Interviewer: A glutamate near the end of a helix stands out at this site, held by a nanobody's CDR2 loop. It belongs to the target, an anti-sigma factor antagonist from Planotetraspora.

The target sequence is: MELLNVTVEPAHQQVTVRVRGEIDIATADHLQHILDAALQEAQVSRLEVDMSGVRFMDCSGLRALLHAKERLEKDGGTITLVNLTPQVDRVLSILGFDHSLSHNLLDSKA

The starting nanobody is: EVQLVESGGGVVQPGGSLRLSCVASRITSRLFAVAWYRQTPGNQRDWLATIFLRGRSYYADSVKGRFTVSRDNAKNTVYLQMNSLRPEDTALYYCRDLTYDYWGQGTLVTVSS

Computed backbone of the complex, before any changes:
């Protein structure tokens, strides 16, 4: 089982979650649960996810982050990913997401 | 600076129950989030449950329904109630503060038939 290390730092109207390790099918549910609970406990409008320690993320990891985004947006909140590693940045770019997990309009399909 | 001390481990038969305690001292404020982990020899520490300051909690699938985490903020103490224990629950159990990343020294739980 892949080790995922997560810390949670509450701050003024924001919570910062720092993630280290790999976010894949084995770890994504754990991350999703921590994000959900942190948002509910802090009752904040901003979630910052520090990705500097994330060596690998797949679609399971992205779904966990999108779940948190959806919950935040119901209350007008925002998520921001910071300090992306090259692999994570590439995954987001290939799938068309920016660092707020919004779809980029780079596909020109609108 | 922050000290976390686990207690309550011991030997129990399968199907039995134990309650672990994690007491935090030398802190300037109450801990926002505390998690329980366990470790078997030769393996990484496995996450079990997390409880937040206001009481919201989450559980790993492997222990959901059998383990309950709770806290007493006046005592800076977090508890792990373990029911329906199985031999595979035998491990060294740790509590961990998720904000400052402090760990306790662990308390041993042995479930043997």
């Amino acid at each position: 089982m892949e080790l995922l290390n997560v810390t949670v730092e509450p701050a003024h109207q924001q919570v910062t979650v720092r993630v280290r390790g790999e976010i894949d099918i084995a770890t994504a549910d754990h991350l999703q649960h921590i994000l959900d609970a942190a948002l509910q406990e802090a009752q904040v409008s901003r979630l910052e996810v520090d990705m500097s320690g994330v060596r690998f993320m797949d679609c399971s990891g992205l779904r966990a982050l999108l779940h948190a985004k959806e919950r935040l947006e119901k209350d007008g909140g925002t998520i921001t990913l910071v300090n992306l590693t090259p692999q994570v940045d590439r995954v987001l770019s290939i799938l068309g997401f920016d660092h707020s997990l919004s779809h980029n309009l780079l596909d020109s399909k609108a | 600076e922050v000290q976390l001390v686990e207690s309550g481990g011991g030997v129990v038969q399968p199907g039995g129950s134990l309650r672990l305690s994690c007491v935090a001292s030398r802190i300037t404020s109450r801990l926002f989030a505390v998690a329980w982990y366990r470790q078997t020899p030769g393996n990484q520490r496995d996450w079990l449950a997390t409880i937040f300051l206001r009481g919201r909690s989450y559980y790993a699938d492997s222990v959901k329904g059998r383990f309950t985490v709770s806290r007493d903020n006046a005592k800076n103490t977090v508890y792990l109630q373990m029911n329906s224990l199985r031999p595979e629950d035998t491990a060294l159990y740790y509590c961990r503060d998720l904000t400052y990343d402090y760990w306790g020294q662990g308390t041993l739980v042995t479930v043997s038939s």

How do they meet?

Designer: Numbering each chain sequentially, without an antibody scheme, that glutamate is target E41. The binder's CDR2 lies along its helix, while CDR3 runs beside the target strand from N5 to P10. Every structure here, and every gain, loss or tie, is computed rather than measured.

Interviewer: Binder R96, in CDR3, hydrogen-bonds to target N5. After R96G, how well does it bind?

Designer: Probably less well than before. No reliable complex is predicted. Glycine removes the bonding side chain and may also loosen the loop.

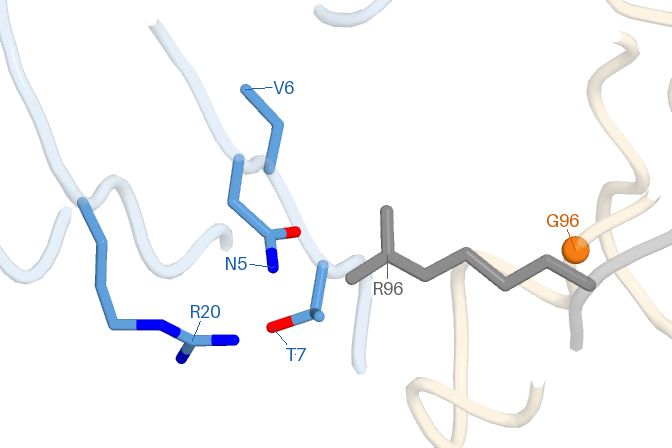
R96G is shown near target N5, V6, T7 and R20, with the old side chain gray, the new residue orange and the target's residues blue. In every panel, a dashed line is a polar contact in that particular model; only those that persist from model to model count as bonds in the text.

Interviewer: Binder F32, in CDR1, touches target V8, P10, E41 and A42. In CDR2, L53's backbone bonds to target E41, and Y58 rests against target H33 and A37. Is binding better after F32W+L53N+Y58S, or not?

Designer: It's predicted to be worse, with the new contacts uncertain. Tryptophan might crowd the space between strand and helix, but no substitution is isolated here.

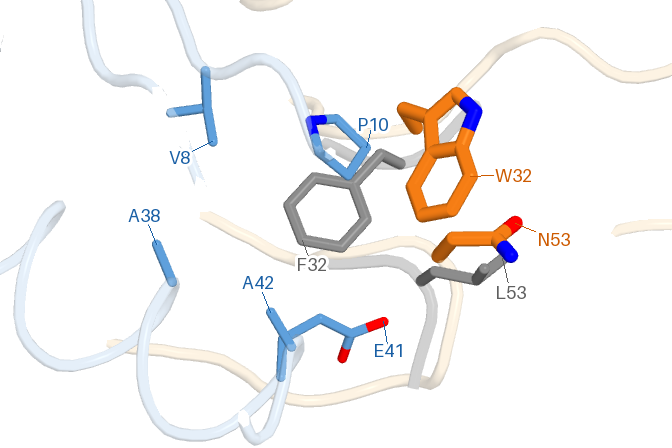
F32W+L53N is shown with target V8, P10, A38, E41 and A42.

Interviewer: T99, in CDR3, hydrogen-bonds to target V8's backbone and touches E9. Would ordering T99S give me a better binder?

Designer: No, a worse one is expected, and its placement is unclear. Serine keeps the hydroxyl, so threonine's methyl may help with packing or with aiming that bond.

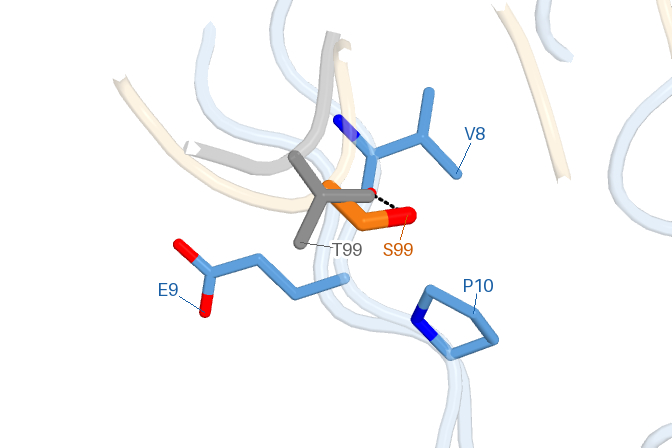
T99S appears beside target V8, E9 and P10.

Interviewer: Explain what L53Y+T99L does, changing the binder residues that bond to target E41 and V8.

Designer: It likely impairs binding, and no dependable arrangement emerges. Leucine lacks the hydroxyl to bond with the strand, though the tyrosine could contribute too.

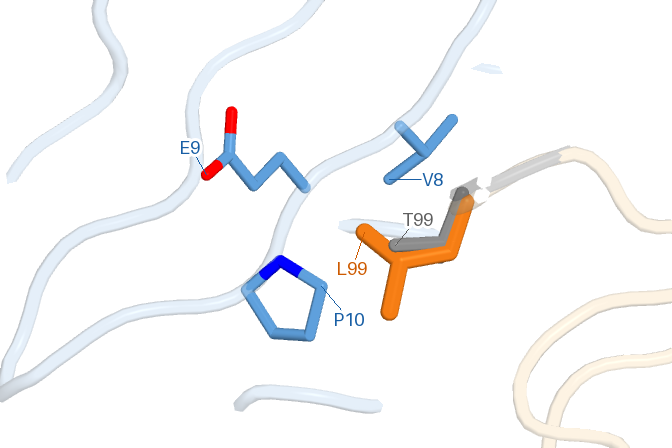
T99L is laid onto the earlier design's pose beside target V8, E9 and P10.

Interviewer: R96S puts a small polar residue where the binder's arginine reaches target N5. How well does that bind?

Designer: Probably less well, so the starting sequence remains the working design. The contacts are unresolved, but both serine and glycine fall short, suggesting that arginine's reach or charge matters.

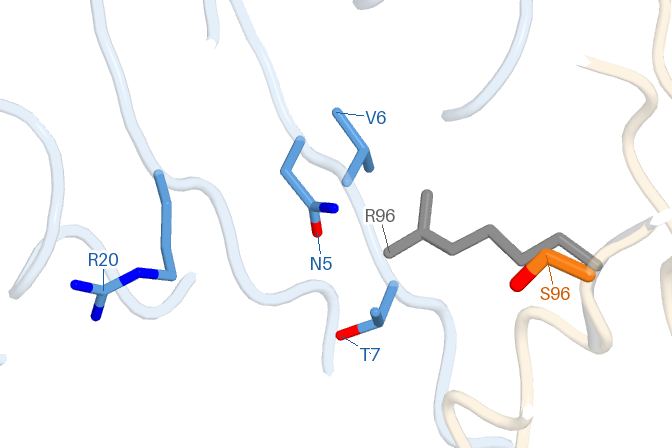
R96S is shown near target N5, V6, T7 and R20.

Interviewer: Binder F32 bridges the target's strand and helix, and L53 bonds to target E41. R56, in CDR2, touches target A37 and bonds to Q40 and, through its backbone, E41. Is binding better after F32Y+L53K+R56T?

Designer: Better, yes, by prediction, and this becomes the working design. Y32 touches target V8, P10 and E41, and K53 keeps the backbone bond. T56 lies against target A37 and Q40 and gives E41 a side-chain hydrogen bond. That hydroxyl, or lysine's charge near the glutamate, may help, but this step cannot separate them.

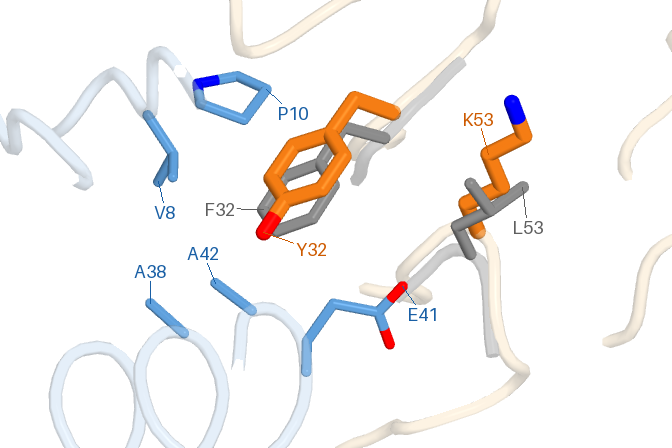
F32Y+L53K is shown with target V8, P10, A38, E41 and A42.

Interviewer: With binder Y32 against target V8, P10 and E41, would ordering Y32E give me a better binder than I have now?

Designer: No, the prediction is a far worse one, without a trustworthy complex. It probably suffers from losing the ring over valine and proline and from bringing negative charge toward target E41.

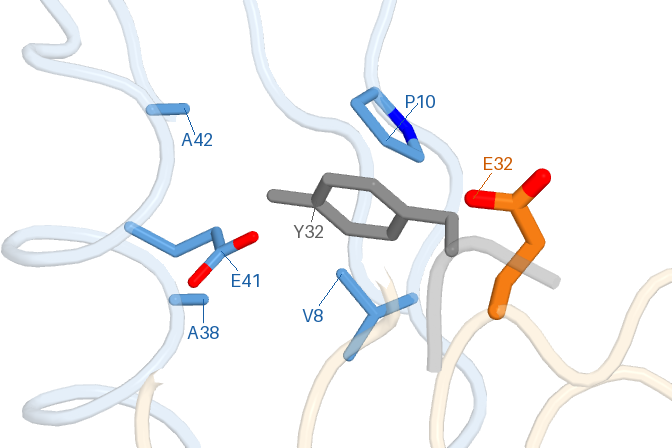
Y32E appears among target V8, P10, A38, E41 and A42.

Interviewer: L98, in CDR3, pairs backbone to backbone with target V8. Explain what L98I does.

Designer: It leaves predicted binding about unchanged, so leucine stays. The bond persists, as one might expect of a contact that uses no side chain.

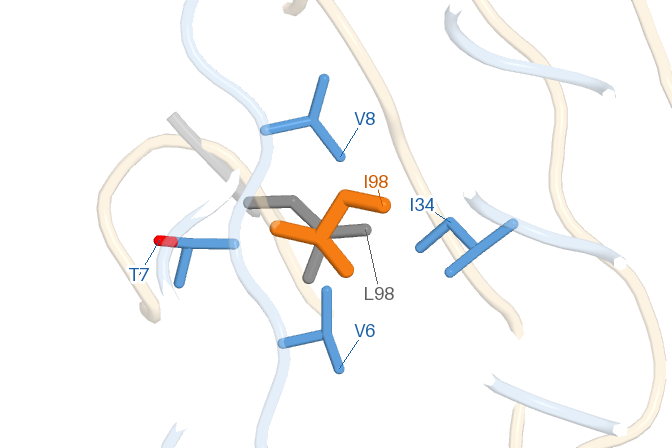
L98I is shown beside target V6, T7, V8 and I34.

Interviewer: Y32F takes the hydroxyl off the binder's ring at target V8, P10 and E41. How well does that bind?

Designer: Probably about as well as before, and Y32 is kept. Phenylalanine touches the same residues, although a salt bridge from binder D101 to target R20 disappears. The ring seems to matter more than the hydroxyl.

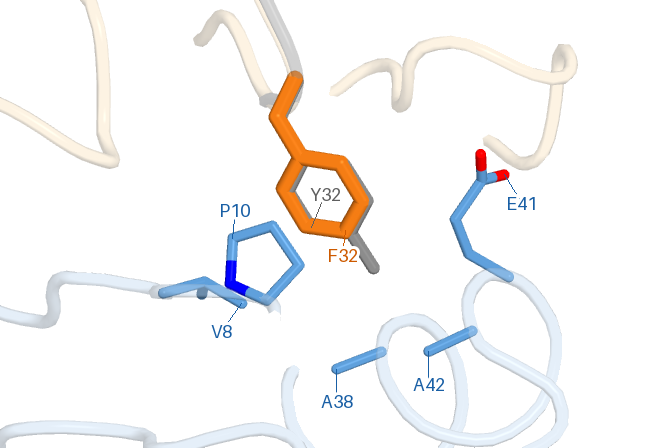
Y32F is shown with target V8, P10, A38, E41 and A42.

Interviewer: Binder K53 and T56 both bond to target E41, and T56 also touches A37 and Q40. Is binding better after K53L+T56G, or not?

Designer: It's predicted to be far worse, and the binder cannot be placed with confidence. Glycine gives up threonine's hydroxyl and packing, while leucine removes a positive charge. Either could hurt.

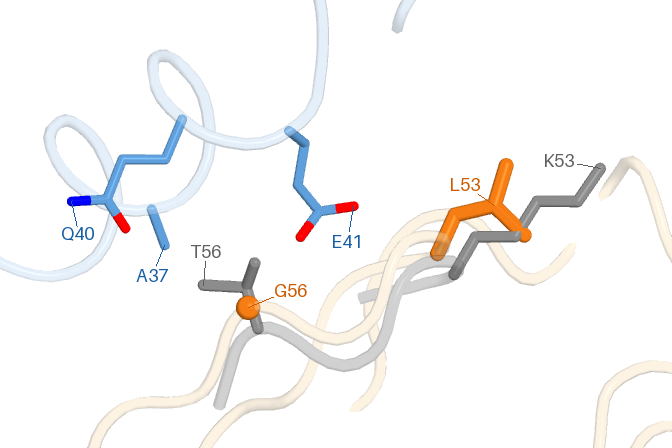
K53L+T56G appears beside target A37, Q40 and E41.

Interviewer: Binder R54 leans on target E41 and bonds to it through the backbone, alongside T56's hydroxyl. Would ordering R54K+T56S give me a better binder?

Designer: No, probably a worse one, with no clear geometry. Charge and hydroxyl both survive, so side-chain shape may matter at one or both positions.

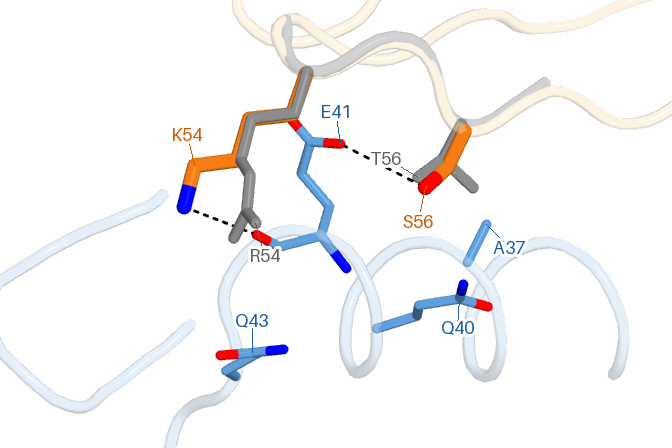
R54K+T56S is shown with target A37, Q40, E41 and Q43.

Interviewer: In CDR2, F52 covers target V8, A37, A38 and E41, while G55 grazes that glutamate and T56 bonds to it. Explain what F52T+G55R+T56S does.

Designer: It severely impairs modelled binding, leaving the contacts undefined. Losing the ring over a nonpolar patch is a plausible cause, though replacing glycine might strain the turn, and serine may add to the cost.

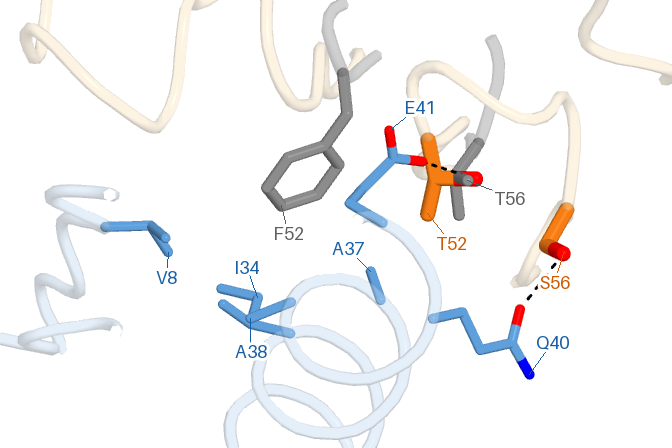
F52T+T56S is shown with target V8, I34, A37, A38, Q40 and E41.

Interviewer: Binder Y58 now lies against H33, I34 and A37 on the target helix. After Y58G, how well does it bind?

Designer: Probably far better than before, and this becomes the working design. G58 makes no lasting contact with the target, so contacts don't explain the gain. Perhaps removing the ring lets the helix settle more comfortably against the nanobody.

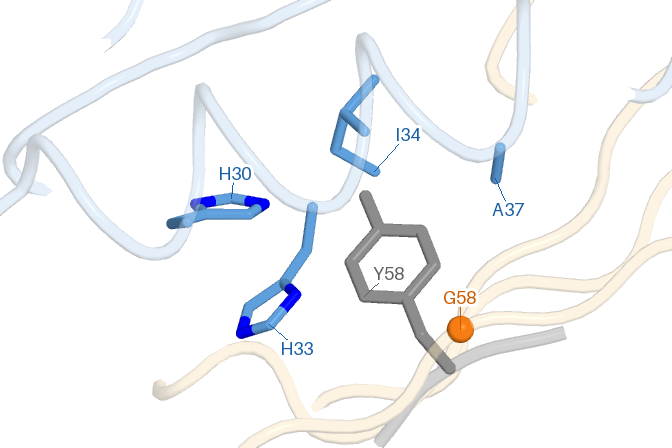
Y58G appears beside target H30, H33, I34 and A37.

Interviewer: Binder T56 nestles against target A37, Q40 and E41, bonding to the last. Is binding better after T56D?

Designer: No, it's computed to be far worse, and no convincing pose results. Aspartate replaces a hydrogen-bond donor with a negative charge, which the target's glutamate would likely repel.

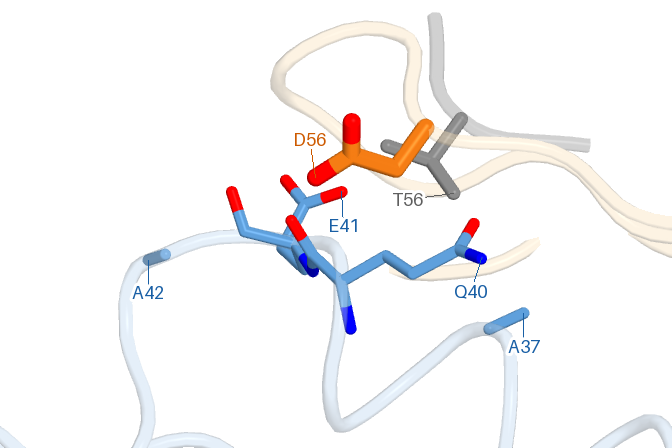
T56D is shown with target A37, Q40, E41 and A42.

Interviewer: In CDR3, R96 bonds to target N5 and D101 touches target T7. Would ordering R96Q+D101Q give me a better binder?

Designer: No, a worse one is predicted. Q101 still meets T7, but Q96 only brushes N5. The lost bond fits the other substitutions at binder position 96, although a cost from D101Q cannot be excluded.

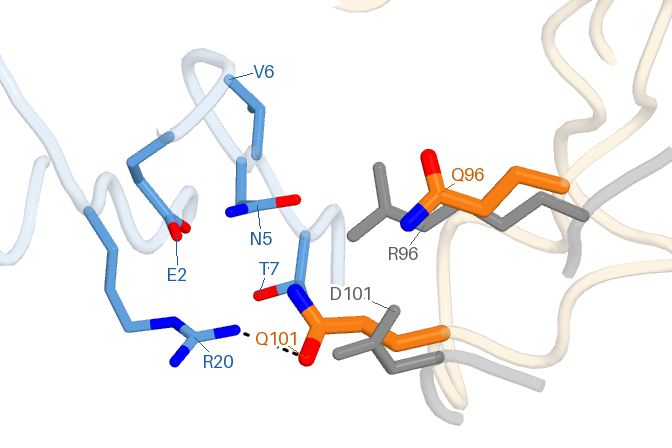
R96Q+D101Q appears near target E2, N5, V6, T7 and R20.

Interviewer: T28, in CDR1, has no stable target contact, and binder L98 pairs with target V8's backbone. Explain what T28I+L98E does.

Designer: It greatly enhances predicted binding, and both substitutions join the working design. I28 still lacks a steady contact, and E98 keeps the backbone bond. Elsewhere, framework R45 gains a backbone bond with target M1 and touches E2, binder D61 bonds to target H33, and binder D101 leaves target T7. The nanobody may be seated a little differently, but the local contacts don't reveal why, or which substitution is responsible.

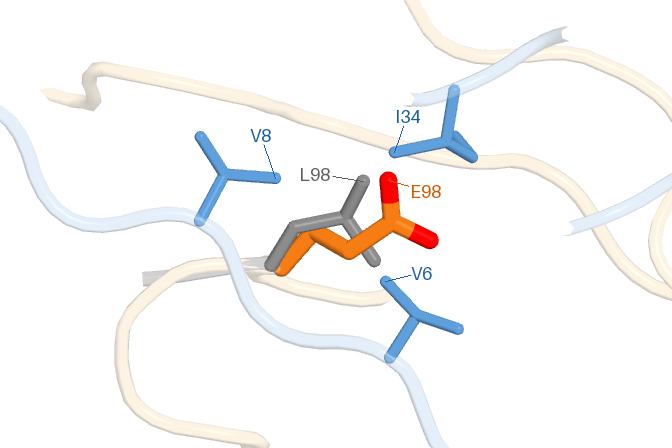
L98E is shown beside target V6, V8 and I34.

Interviewer: Binder F52 still covers target V8, A37, A38 and E41, and T56 bonds to that glutamate through both backbone and side chain. After F52D+T56S, how well does it bind?

Designer: Probably far less well, so neither is kept. The new interface is uncertain, but aspartate would put charge on a nonpolar patch beside a glutamate. Serine's share is unknown, since T56S never appears alone.

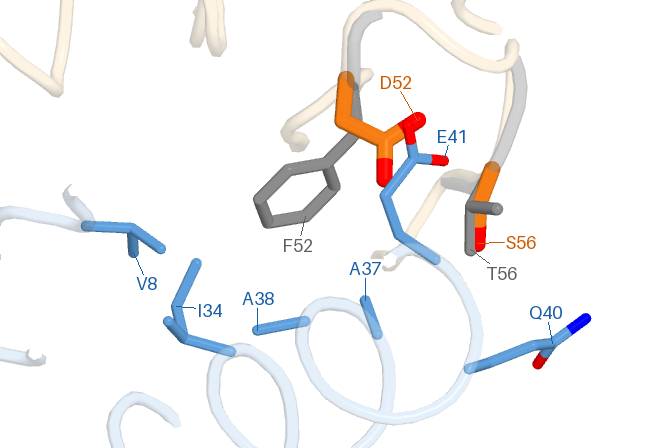
F52D+T56S is laid onto the earlier design's pose near target V8, I34, A37, A38, Q40 and E41.

Interviewer: Which design comes out best overall?

Designer: The one carrying T28I+F32Y+L53K+R56T+Y58G+L98E. It is predicted to bind far better than the start, with a confidently modelled interface.

Its sequence is: EVQLVESGGGVVQPGGSLRLSCVASRIISRLYAVAWYRQTPGNQRDWLATIFKRGTSGYADSVKGRFTVSRDNAKNTVYLQMNSLRPEDTALYYCRDETYDYWGQGTLVTVSS

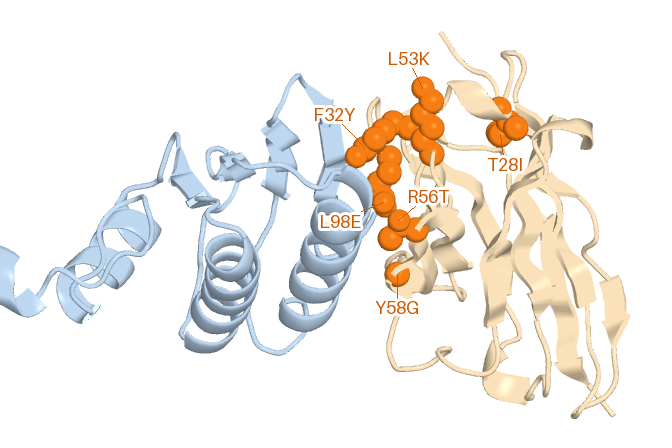
The whole final complex shows the target pale blue, the binder pale orange and the side chains that differ from the start as orange spheres.

Interviewer: What does this target want from a binder?

Designer: The predictions favor surrounding target E41 with hydrogen-bond donors, here the backbones of binder K53, R54 and T56, plus the threonine hydroxyl. They also favor aromatic rings over the nonpolar surface between strand and helix. Tyrosine or phenylalanine serves at binder position 32, and phenylalanine is preferred at 52, though that position only changes together with others.

Along the target strand, they favor binder R96 reaching N5 and T99 bonding to V8's backbone. Binder position 98 pairs through its backbone and accepts quite different side chains. Glycine beats tyrosine at binder position 58, and in the best model the framework extends the interface across target M1 to L3 and H30, H33 and I34.

The predictions argue against acidic side chains facing target E41, against shortening binder R96, and against assuming that serine can stand in for threonine.